# Minibinder substitutions against a cytidylyltransferase domain-containing protein

The target is a cytidylyltransferase domain-containing protein from Alphaproteobacteria.

Target sequence: ASLHDPDLIINFQGDALLTPPGFVESLIARMRDDSDALVATPAMRLRSDEVRALQVEEAAGRVGGTSVVTDGQGYALYFSKRLIPHLPDGSLSDGLSPVRLHVGVYAYRPEALERYAATPVSELETLEGLEQLRFLVAGVPVAVVDVATPSFALRELNNPEDVGPIEQALIDSGLE

Starting binder: GKLRVYIITPVIDPNTGLPIPGEYPMVPIEINDDDDDDDDDEENLRKIRRAMRELRRLYRKAQ

Backbone model:
Amino acid sequence: ASLHDPDLIINFQGDALLTPPGFVESLIARMRDDSDALVATPAMRLRSDEVRALQVEEAAGRVGGTSVVTDGQGYALYFSKRLIPHLPDGSLSDGLSPVRLHVGVYAYRPEALERYAATPVSELETLEGLEQLRFLVAGVPVAVVDVATPSFALRELNNPEDVGPIEQALIDSGLE
Amino acid sequence: GKLRVYIITPVIDPNTGLPIPGEYPMVPIEINDDDDDDDDDEENLRKIRRAMRELRRLYRKAQ
């Protein structure tokens, strides 16, 4: 059809449909305020006890989530299913940590999607199992927007056993 | 101004676990882009909430 091109596209991956609407508003605000950002995506700054729990999961060979590291202007430097950045022994204090846990919602300018579609699948995104890494490989600026941990627990899509409960929550909430 | 925003989610093929090419649930939204109006912020949040509810409805229908 002849629909007009949008200014922004918001993509929800997997269980991200349970994402608080405030996260989406924050992504739109970042894209409005930062014309250099071609993509925005949210992350939650974890408390140190949450990081210690992820360290236990990682030591046991499990993936506890996707973490992201940023530059001084909040642009993504890398995403990984390994916990990043490296944390020296004793570096975690009480309270907030430097670790950001990624949430699978994205705001795109159409230009970003065009560049994504034109970029071949990379070895890096295949190794990590993280499609957003293609943006970084393509040199597309990805802004990471800090958001508050929601009042209900969001389950991570990186754990396959969570898919059924997430599908049920969508069904239950959709009766509204 | 106004921003035209499309919200989407992939429709997952139950046989492959991967998105079905070319068909995604989508809801358009128009967001008010005035920097200094708190009423716009509240209205925009309501629009987002409503669109996400509709997107969830479409996603379930496509399953």

None of these binders has been made or assayed, so every structure and outcome is a prediction.

## Mutant 1

Y6H+L45V ranks about level with the starting binder, which remains the working design. In the binder's strand, His6 reproduces the contacts of Tyr6, including backbone hydrogen bonds to target Leu8 and Ile10. In the binder's helix, the shorter Val45 loses target Pro21 but still reaches Glu25. Binder Arg56 also gains a salt bridge to target Glu176, with no net benefit.

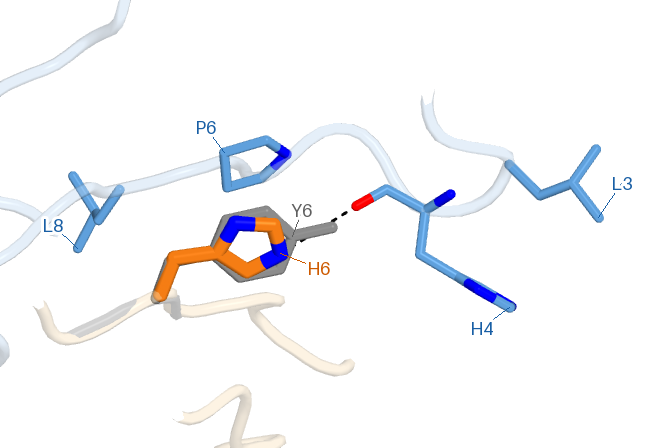
Y6H near target His4, Pro6 and Leu8, with the old side chain gray, the new one orange and target residues blue. Here and below, any dashes link polar atoms that lie close in one sampled model; the description keeps to bonds found in a majority of the models.

## Mutant 2

D33W+I48M ranks lower and is dropped. In a binder loop, Trp33 still lies against target Arg32 but cannot form the salt bridge that Asp33 made. On the helix, Met48 keeps target Pro21 and Val24 while losing Glu25. Either the missing charge pair or a looser fit at position 48 could be responsible.

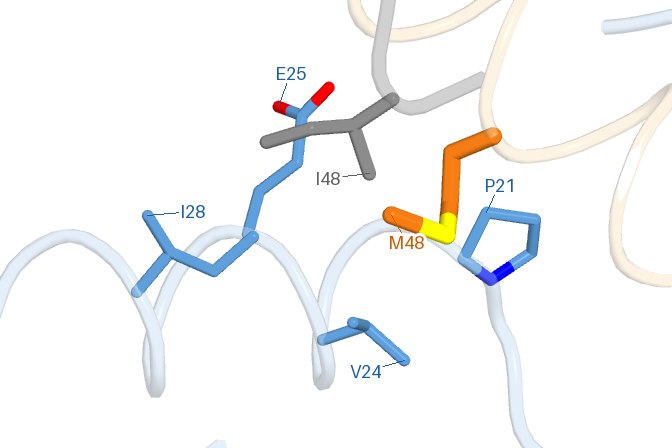
I48M beside target Pro21, Val24, Glu25 and Ile28.

## Mutant 3

P10T+D33Y leaves the ranking essentially unchanged and is not kept. Just past the binder's strand, Pro10 only grazed the target. Thr10, with a hydroxyl and the backbone NH that proline lacks, hydrogen-bonds to target Asn11 and pairs with the backbone of Phe12 and Gly14. Binder Tyr33, however, gives up the salt bridge to target Arg32, so gain and loss may cancel.

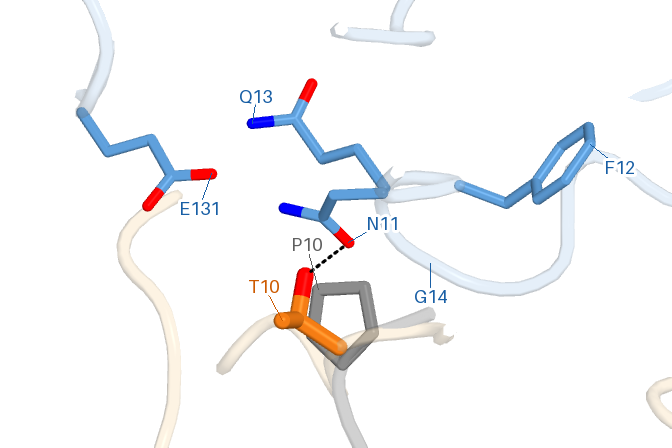
P10T near target Asn11, Phe12, Gln13 and Gly14, with the old binder laid onto the new pose.

## Mutant 4

I7W+Y59L is predicted to destabilize the complex strongly and is discarded. Binder Ile7 rested on target Ile10 and Phe12. Trp7 instead lies by target Leu3, His4 and Pro6, and takes over the backbone bonds that binder Tyr6 made. The strand has slipped by one residue, perhaps because the indole is too bulky for the original site. On the helix, Leu59 touches target Leu17 as Tyr59 did.

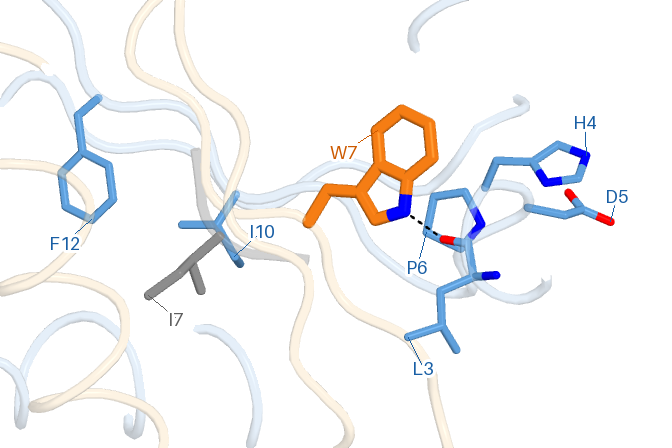
I7W with target Leu3, His4, Pro6, Ile10 and Phe12.

## Mutant 5

L3P+I48L+R56F falls far below the working design. Binder Pro3 retains the contact with target Asp7, but the helix loses ground at both ends of its contact face. Leu48 no longer reaches target Pro21, and Phe56 only brushes target Leu17, where Arg56 both leaned on the residue and hydrogen-bonded to its backbone. These losses plausibly loosen the helix, though their shares cannot be separated.

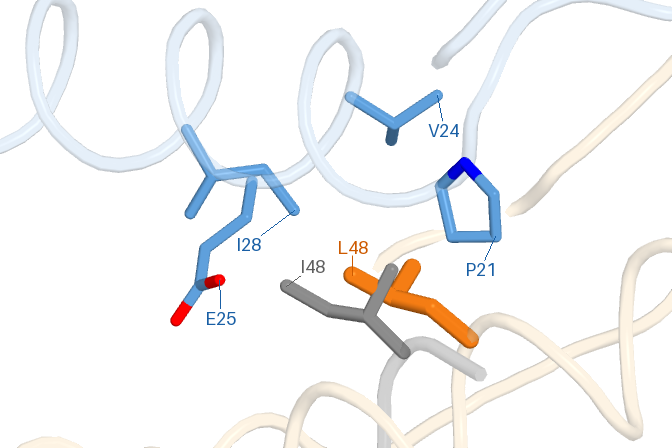
I48L facing target Pro21, Val24, Glu25 and Ile28.

## Mutant 6

Y6D+Y59L ranks higher and becomes the working design. Binder Asp6 preserves the strand pairing and touches target His4 and Pro6, though it loses the tyrosine's hydrogen bond to the His4 backbone. Binder Leu59 makes only slight contact with target Leu17. The contacts do not explain the gain. Since Y59L is acceptable here, I7W becomes the likelier cause of the drop in mutant 4.

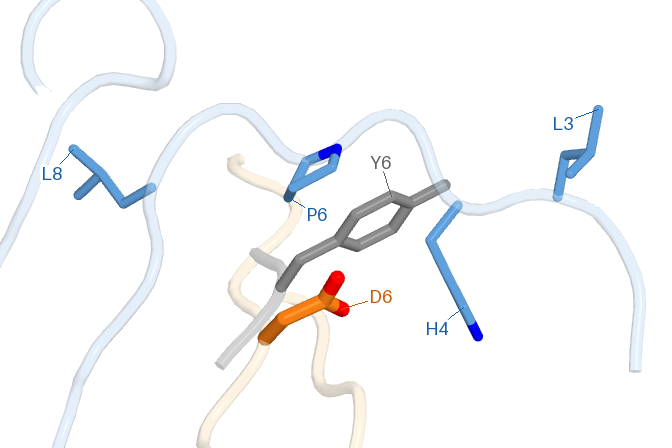
Y6D next to target Leu3, His4, Pro6 and Leu8.

## Mutant 7

With I8A+M52T the ranking drops sharply, and neither substitution is retained. Binder Ala8 keeps its backbone bonds to target Ile10 and Phe12, but is too small to cover Ile9 and Asn11 as the isoleucine did. On the helix, Thr52 reaches only target Phe12, whereas Met52 spanned Phe12 and Pro21. Both substitutions remove nonpolar bulk, which suggests that backbone pairing needs support from well-fitted side chains.

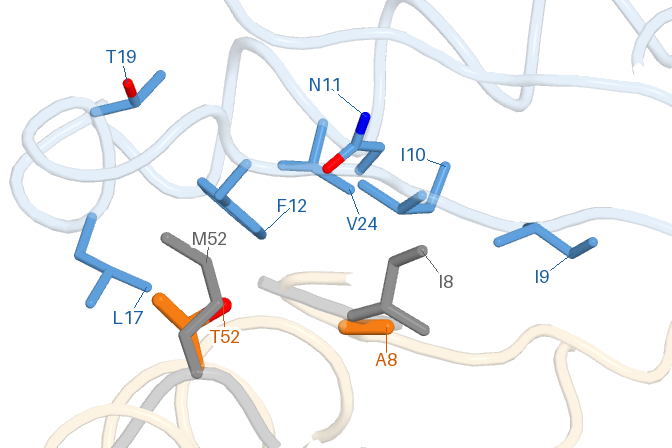
I8A and M52T around target Ile9, Asn11, Phe12 and Leu17.

## Mutant 8

L45K+M52E+L55F ranks much lower and is set aside. All three sit on the binder's helix, and the pose shifts. Lys45 trades target Pro21 for Glu25, and Phe55 keeps target Phe12 but loses Leu17. Glu52 hydrogen-bonds to the backbone of target Gly22, yet places a carboxylate among Phe12, Pro21 and Val24. Burying a charge in such nonpolar surroundings is usually costly and may contribute here.

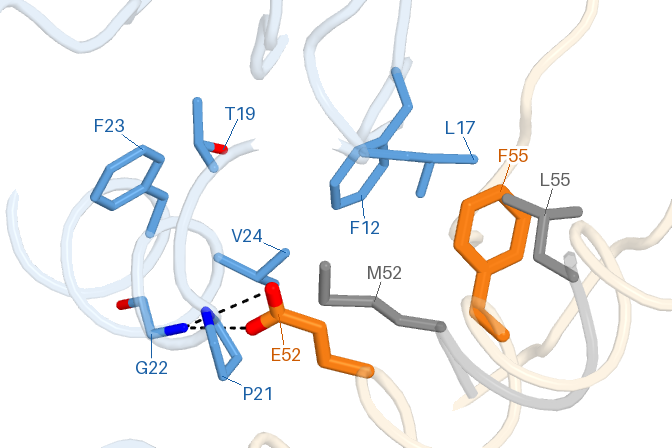
M52E and L55F near target Phe12, Leu17, Pro21, Gly22 and Val24.

## Mutant 9

K2V+L3R+I7M is predicted to stabilize the complex and takes over as the working design. Near the binder's N-terminus, Lys2 hardly met target Asp7, whereas Val2 nestles against Asp7, Leu8 and Arg32 and makes a backbone hydrogen bond to Arg32. Binder Arg3 exchanges the leucine's packing for a backbone hydrogen bond to target Asp7. Binder Met7 still covers target Ile10 and Phe12, and binder Asn32 gains a backbone bond to target Arg32. Better anchoring of the N-terminus is a reasonable explanation, but no substitution is isolated.

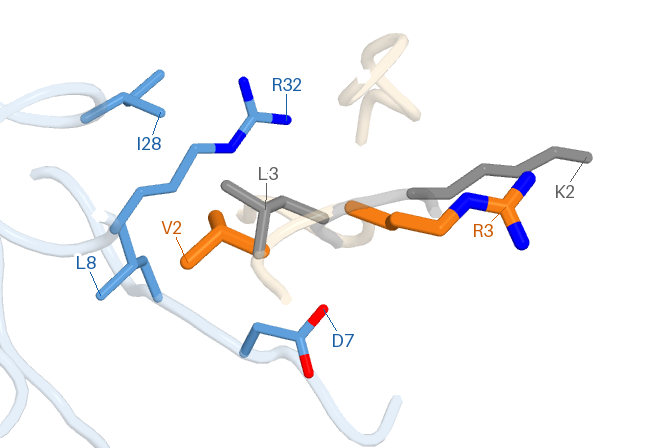
K2V and L3R by target Asp7, Leu8, Ile28 and Arg32, with the old binder laid onto the new pose.

## Mutant 10

I31K+D33E ranks far lower and is rejected. The mutant cannot be placed reliably on the target, so its contacts are unknown. In the working design, binder loop residue Ile31 rests on target Ile28, while binder Asp33 only skims target Arg32. Replacing a hydrophobic partner with lysine seems more disruptive than lengthening an acid, although the two are not tested apart.

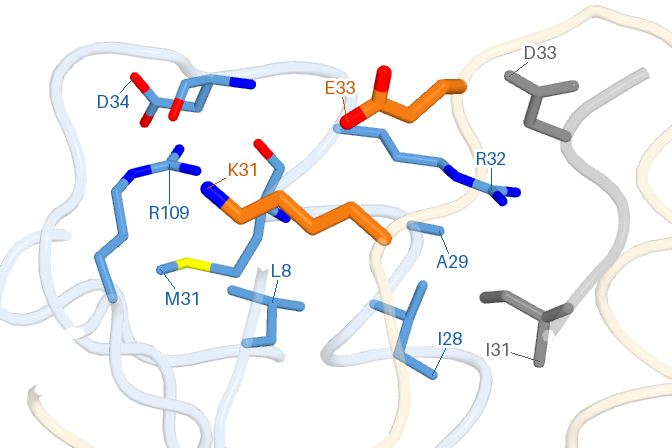
I31K and D33E near target Ile28, Met31 and Arg32, with the mutant laid onto the earlier design's pose.

## Mutant 11

N32F+E42K makes no appreciable difference to the ranking, and the working design stands. Binder Phe32 keeps the hydrogen bond that Asn32 made to target Arg32, as expected for a bond from the backbone. Helix position 42 has no consistent target contact as either glutamate or lysine, which probably explains why reversing its charge is tolerated.

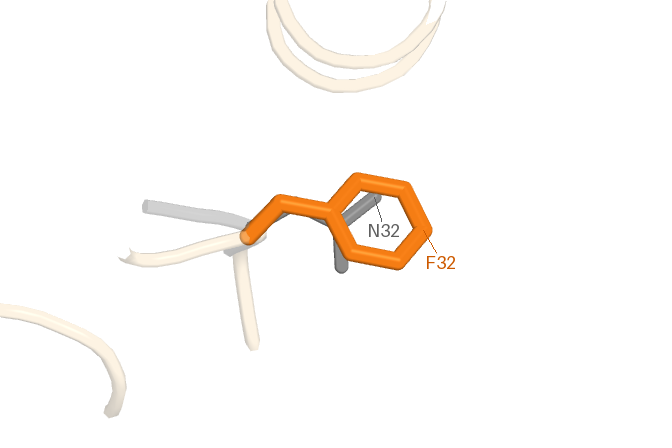
N32F, with no target residue close enough to be drawn.

## Mutant 12

L18Q+E42K+L45M ranks alongside the working design and is not adopted. In a binder loop, Gln18 just reaches target Glu131, where Leu18 had no lasting contact, and binder Lys42 again finds no partner. Binder Met45 extends the leucine's contact with target Pro21 to include Glu25. The added reach brings no evident advantage, perhaps because it lies at the rim of the interface.

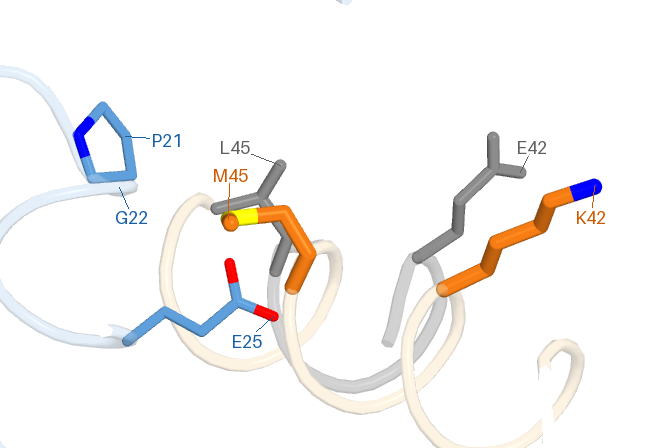
L45M and E42K with target Pro21, Gly22 and Glu25.

## Mutant 13

For N32F+L45M the predicted stability is about the same, so nothing carries forward. Binder Phe32 retains its backbone bond to target Arg32, and binder Met45 again spans target Pro21 and Glu25. Binder Arg56 forms a salt bridge with target Glu176, and binder Asp41 is no longer close to the like charge of target Glu25. Both changes look favorable, yet neither shows in the ranking.

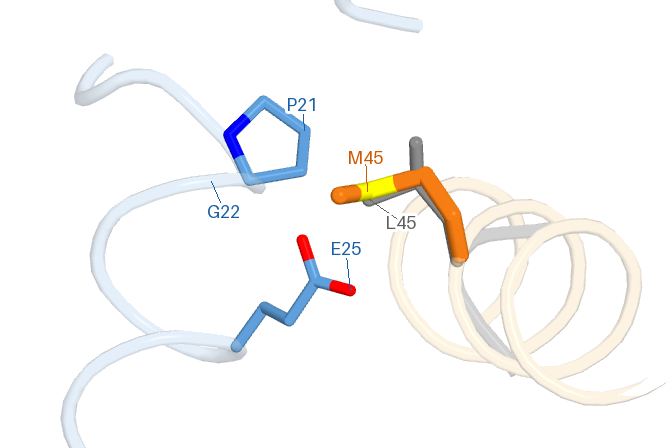
L45M beside target Pro21, Gly22 and Glu25.

## Mutant 14

V2L+I31P+L55F is predicted to destabilize the complex severely and is abandoned. No dependable binding pose emerges. The substitutions disturb separate contacts: binder Val2 with target Asp7, Leu8 and Arg32, binder Ile31 with target Ile28, and binder Leu55 with target Phe12 and Leu17. Proline may distort the loop, and the larger side chains may crowd their sites. L55F also appeared in mutant 8, which makes it suspect without establishing blame.

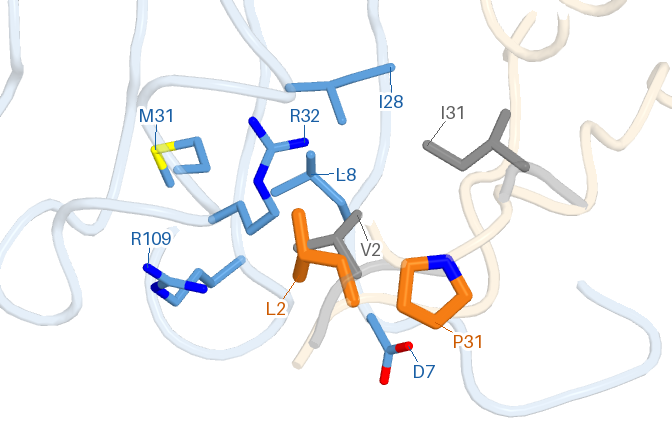
V2L and I31P near target Asp7, Leu8, Ile28 and Arg32.

## Mutant 15

R4E+D6P+M52S ranks far beneath the working design, which is retained. The model finds no convincing placement. Binder Arg4 and Asp6 had paired with the target backbone at Asp7, Leu8 and Ile10. Proline at 6 lacks the NH needed to continue that pairing, and Glu4 would bring negative charge near target Asp7. On the helix, Ser52 is probably too short and polar to replace methionine against target Phe12 and Pro21.

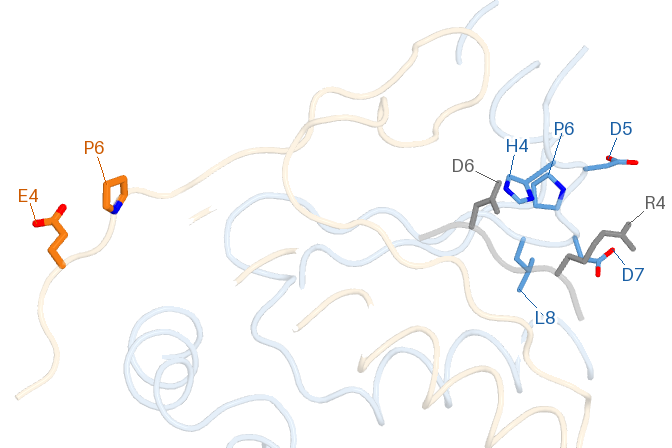
D6P and R4E along target His4, Asp5, Pro6, Asp7 and Leu8, with the mutant laid onto the earlier design's pose.

## Mutant 16

L45M+L58R ranks neither clearly higher nor lower, and is not taken forward. Binder Met45 once more adds target Glu25 to its contact with Pro21. Further along the helix, neither Leu58 nor Arg58 engages the target consistently. With L45M now in three level mutants, leucine and methionine appear interchangeable there.

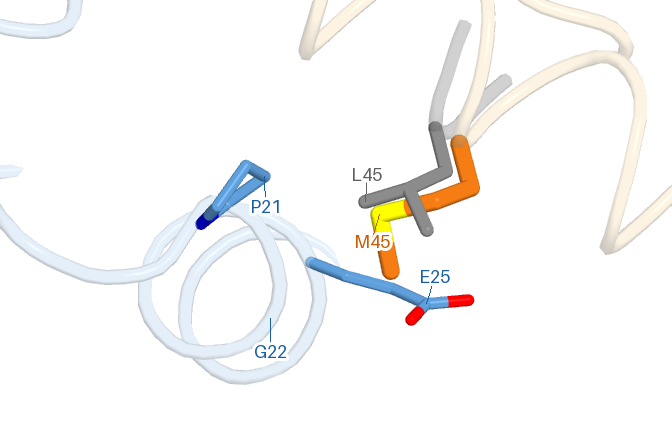
L45M against target Pro21, Gly22 and Glu25.

## Mutant 17

R4E+R49K+M52I gives a much lower ranking and is dropped. The binder adopts a different pose, in which Glu4 has lost the backbone bonds that Arg4 made to target Asp7 and Leu8. Binder Lys49 leaves target Pro21 and only grazes Glu176, while binder Ile52 contacts target Phe12, Pro21 and Val24. Repulsion between Glu4 and the target's Asp5 and Asp7 could help unseat the strand, consistent with mutant 15, but the helix substitutions may also matter.

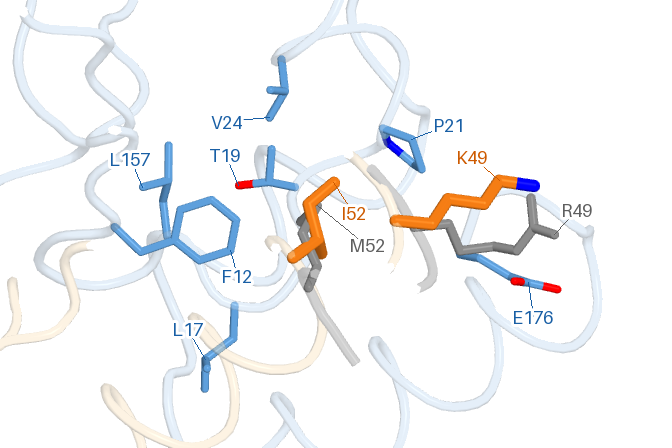
M52I and R49K near target Phe12, Pro21, Val24 and Glu176.

## Mutant 18

T9V+I48R is predicted to be strongly destabilizing and is not kept. Its position on the target is too uncertain to assign contacts. At the end of the binder's strand, Thr9 hydrogen-bonded to the backbone of target Phe12, which valine's side chain cannot do. On the helix, Arg48 would put a long, charged group where isoleucine fitted against target Pro21 and Val24. The nearby target Glu25 apparently offers too little compensation.

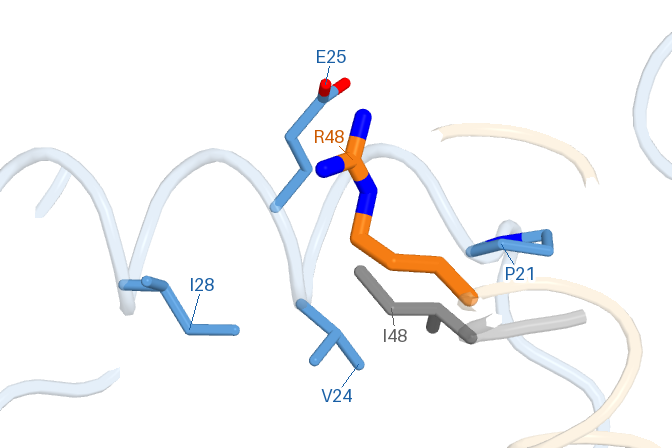
I48R by target Pro21, Val24, Glu25 and Ile28, with the mutant laid onto the earlier design's pose.

## The final design

The best design is mutant 9, which carries K2V+L3R+Y6D+I7M+Y59L relative to the start. It ranks higher than the starting binder, and its interface is predicted with confidence.

Final sequence: GVRRVDMITPVIDPNTGLPIPGEYPMVPIEINDDDDDDDDDEENLRKIRRAMRELRRLLRKAQ

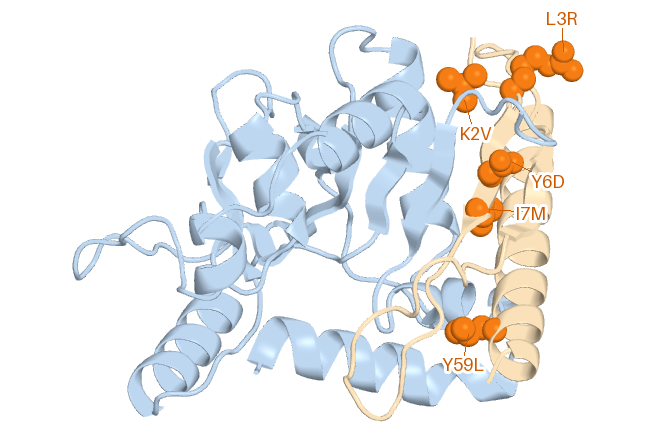
The whole final complex, with the target pale blue, the binder pale orange and the side chains that differ from the start as orange spheres.

## What the target wants from a binder

The predictions favor a binder strand that pairs, through positions 4, 6 and 8, with the target backbone from Asp7 to Phe12. Position 6 accepts tyrosine, histidine or aspartate. Position 7 suits isoleucine or methionine over target Ile10 and Phe12, with Ile8 covering target Ile9 and Asn11, and Thr9 supplying a hydrogen bond. Binder Val2 and Arg3 appear to secure the N-terminus near target Asp7 and Arg32, while binder Ile31 gives target Ile28 a nonpolar partner.

On the binder's helix, the favored set is Ile48, Met52 and Leu55 against the hydrophobic patch of target Phe12, Leu17, Pro21 and Val24, flanked by binder Arg49 and Arg56. Every mutant altering one of these five ranks lower, even with conservative replacements. Binder positions 18, 32, 42 and 58 tolerate the substitutions tried, and position 45 accepts leucine, valine or methionine.

The predictions argue against proline within the paired strand, glutamate at 4, tryptophan at 7, phenylalanine at 55, and charged or undersized side chains at the nonpolar contacts. Because substitutions always come in groups, these individual preferences remain inferences. Extra contacts at the rim do little for the ranking, so preserving the strand register and the hydrophobic fit comes first.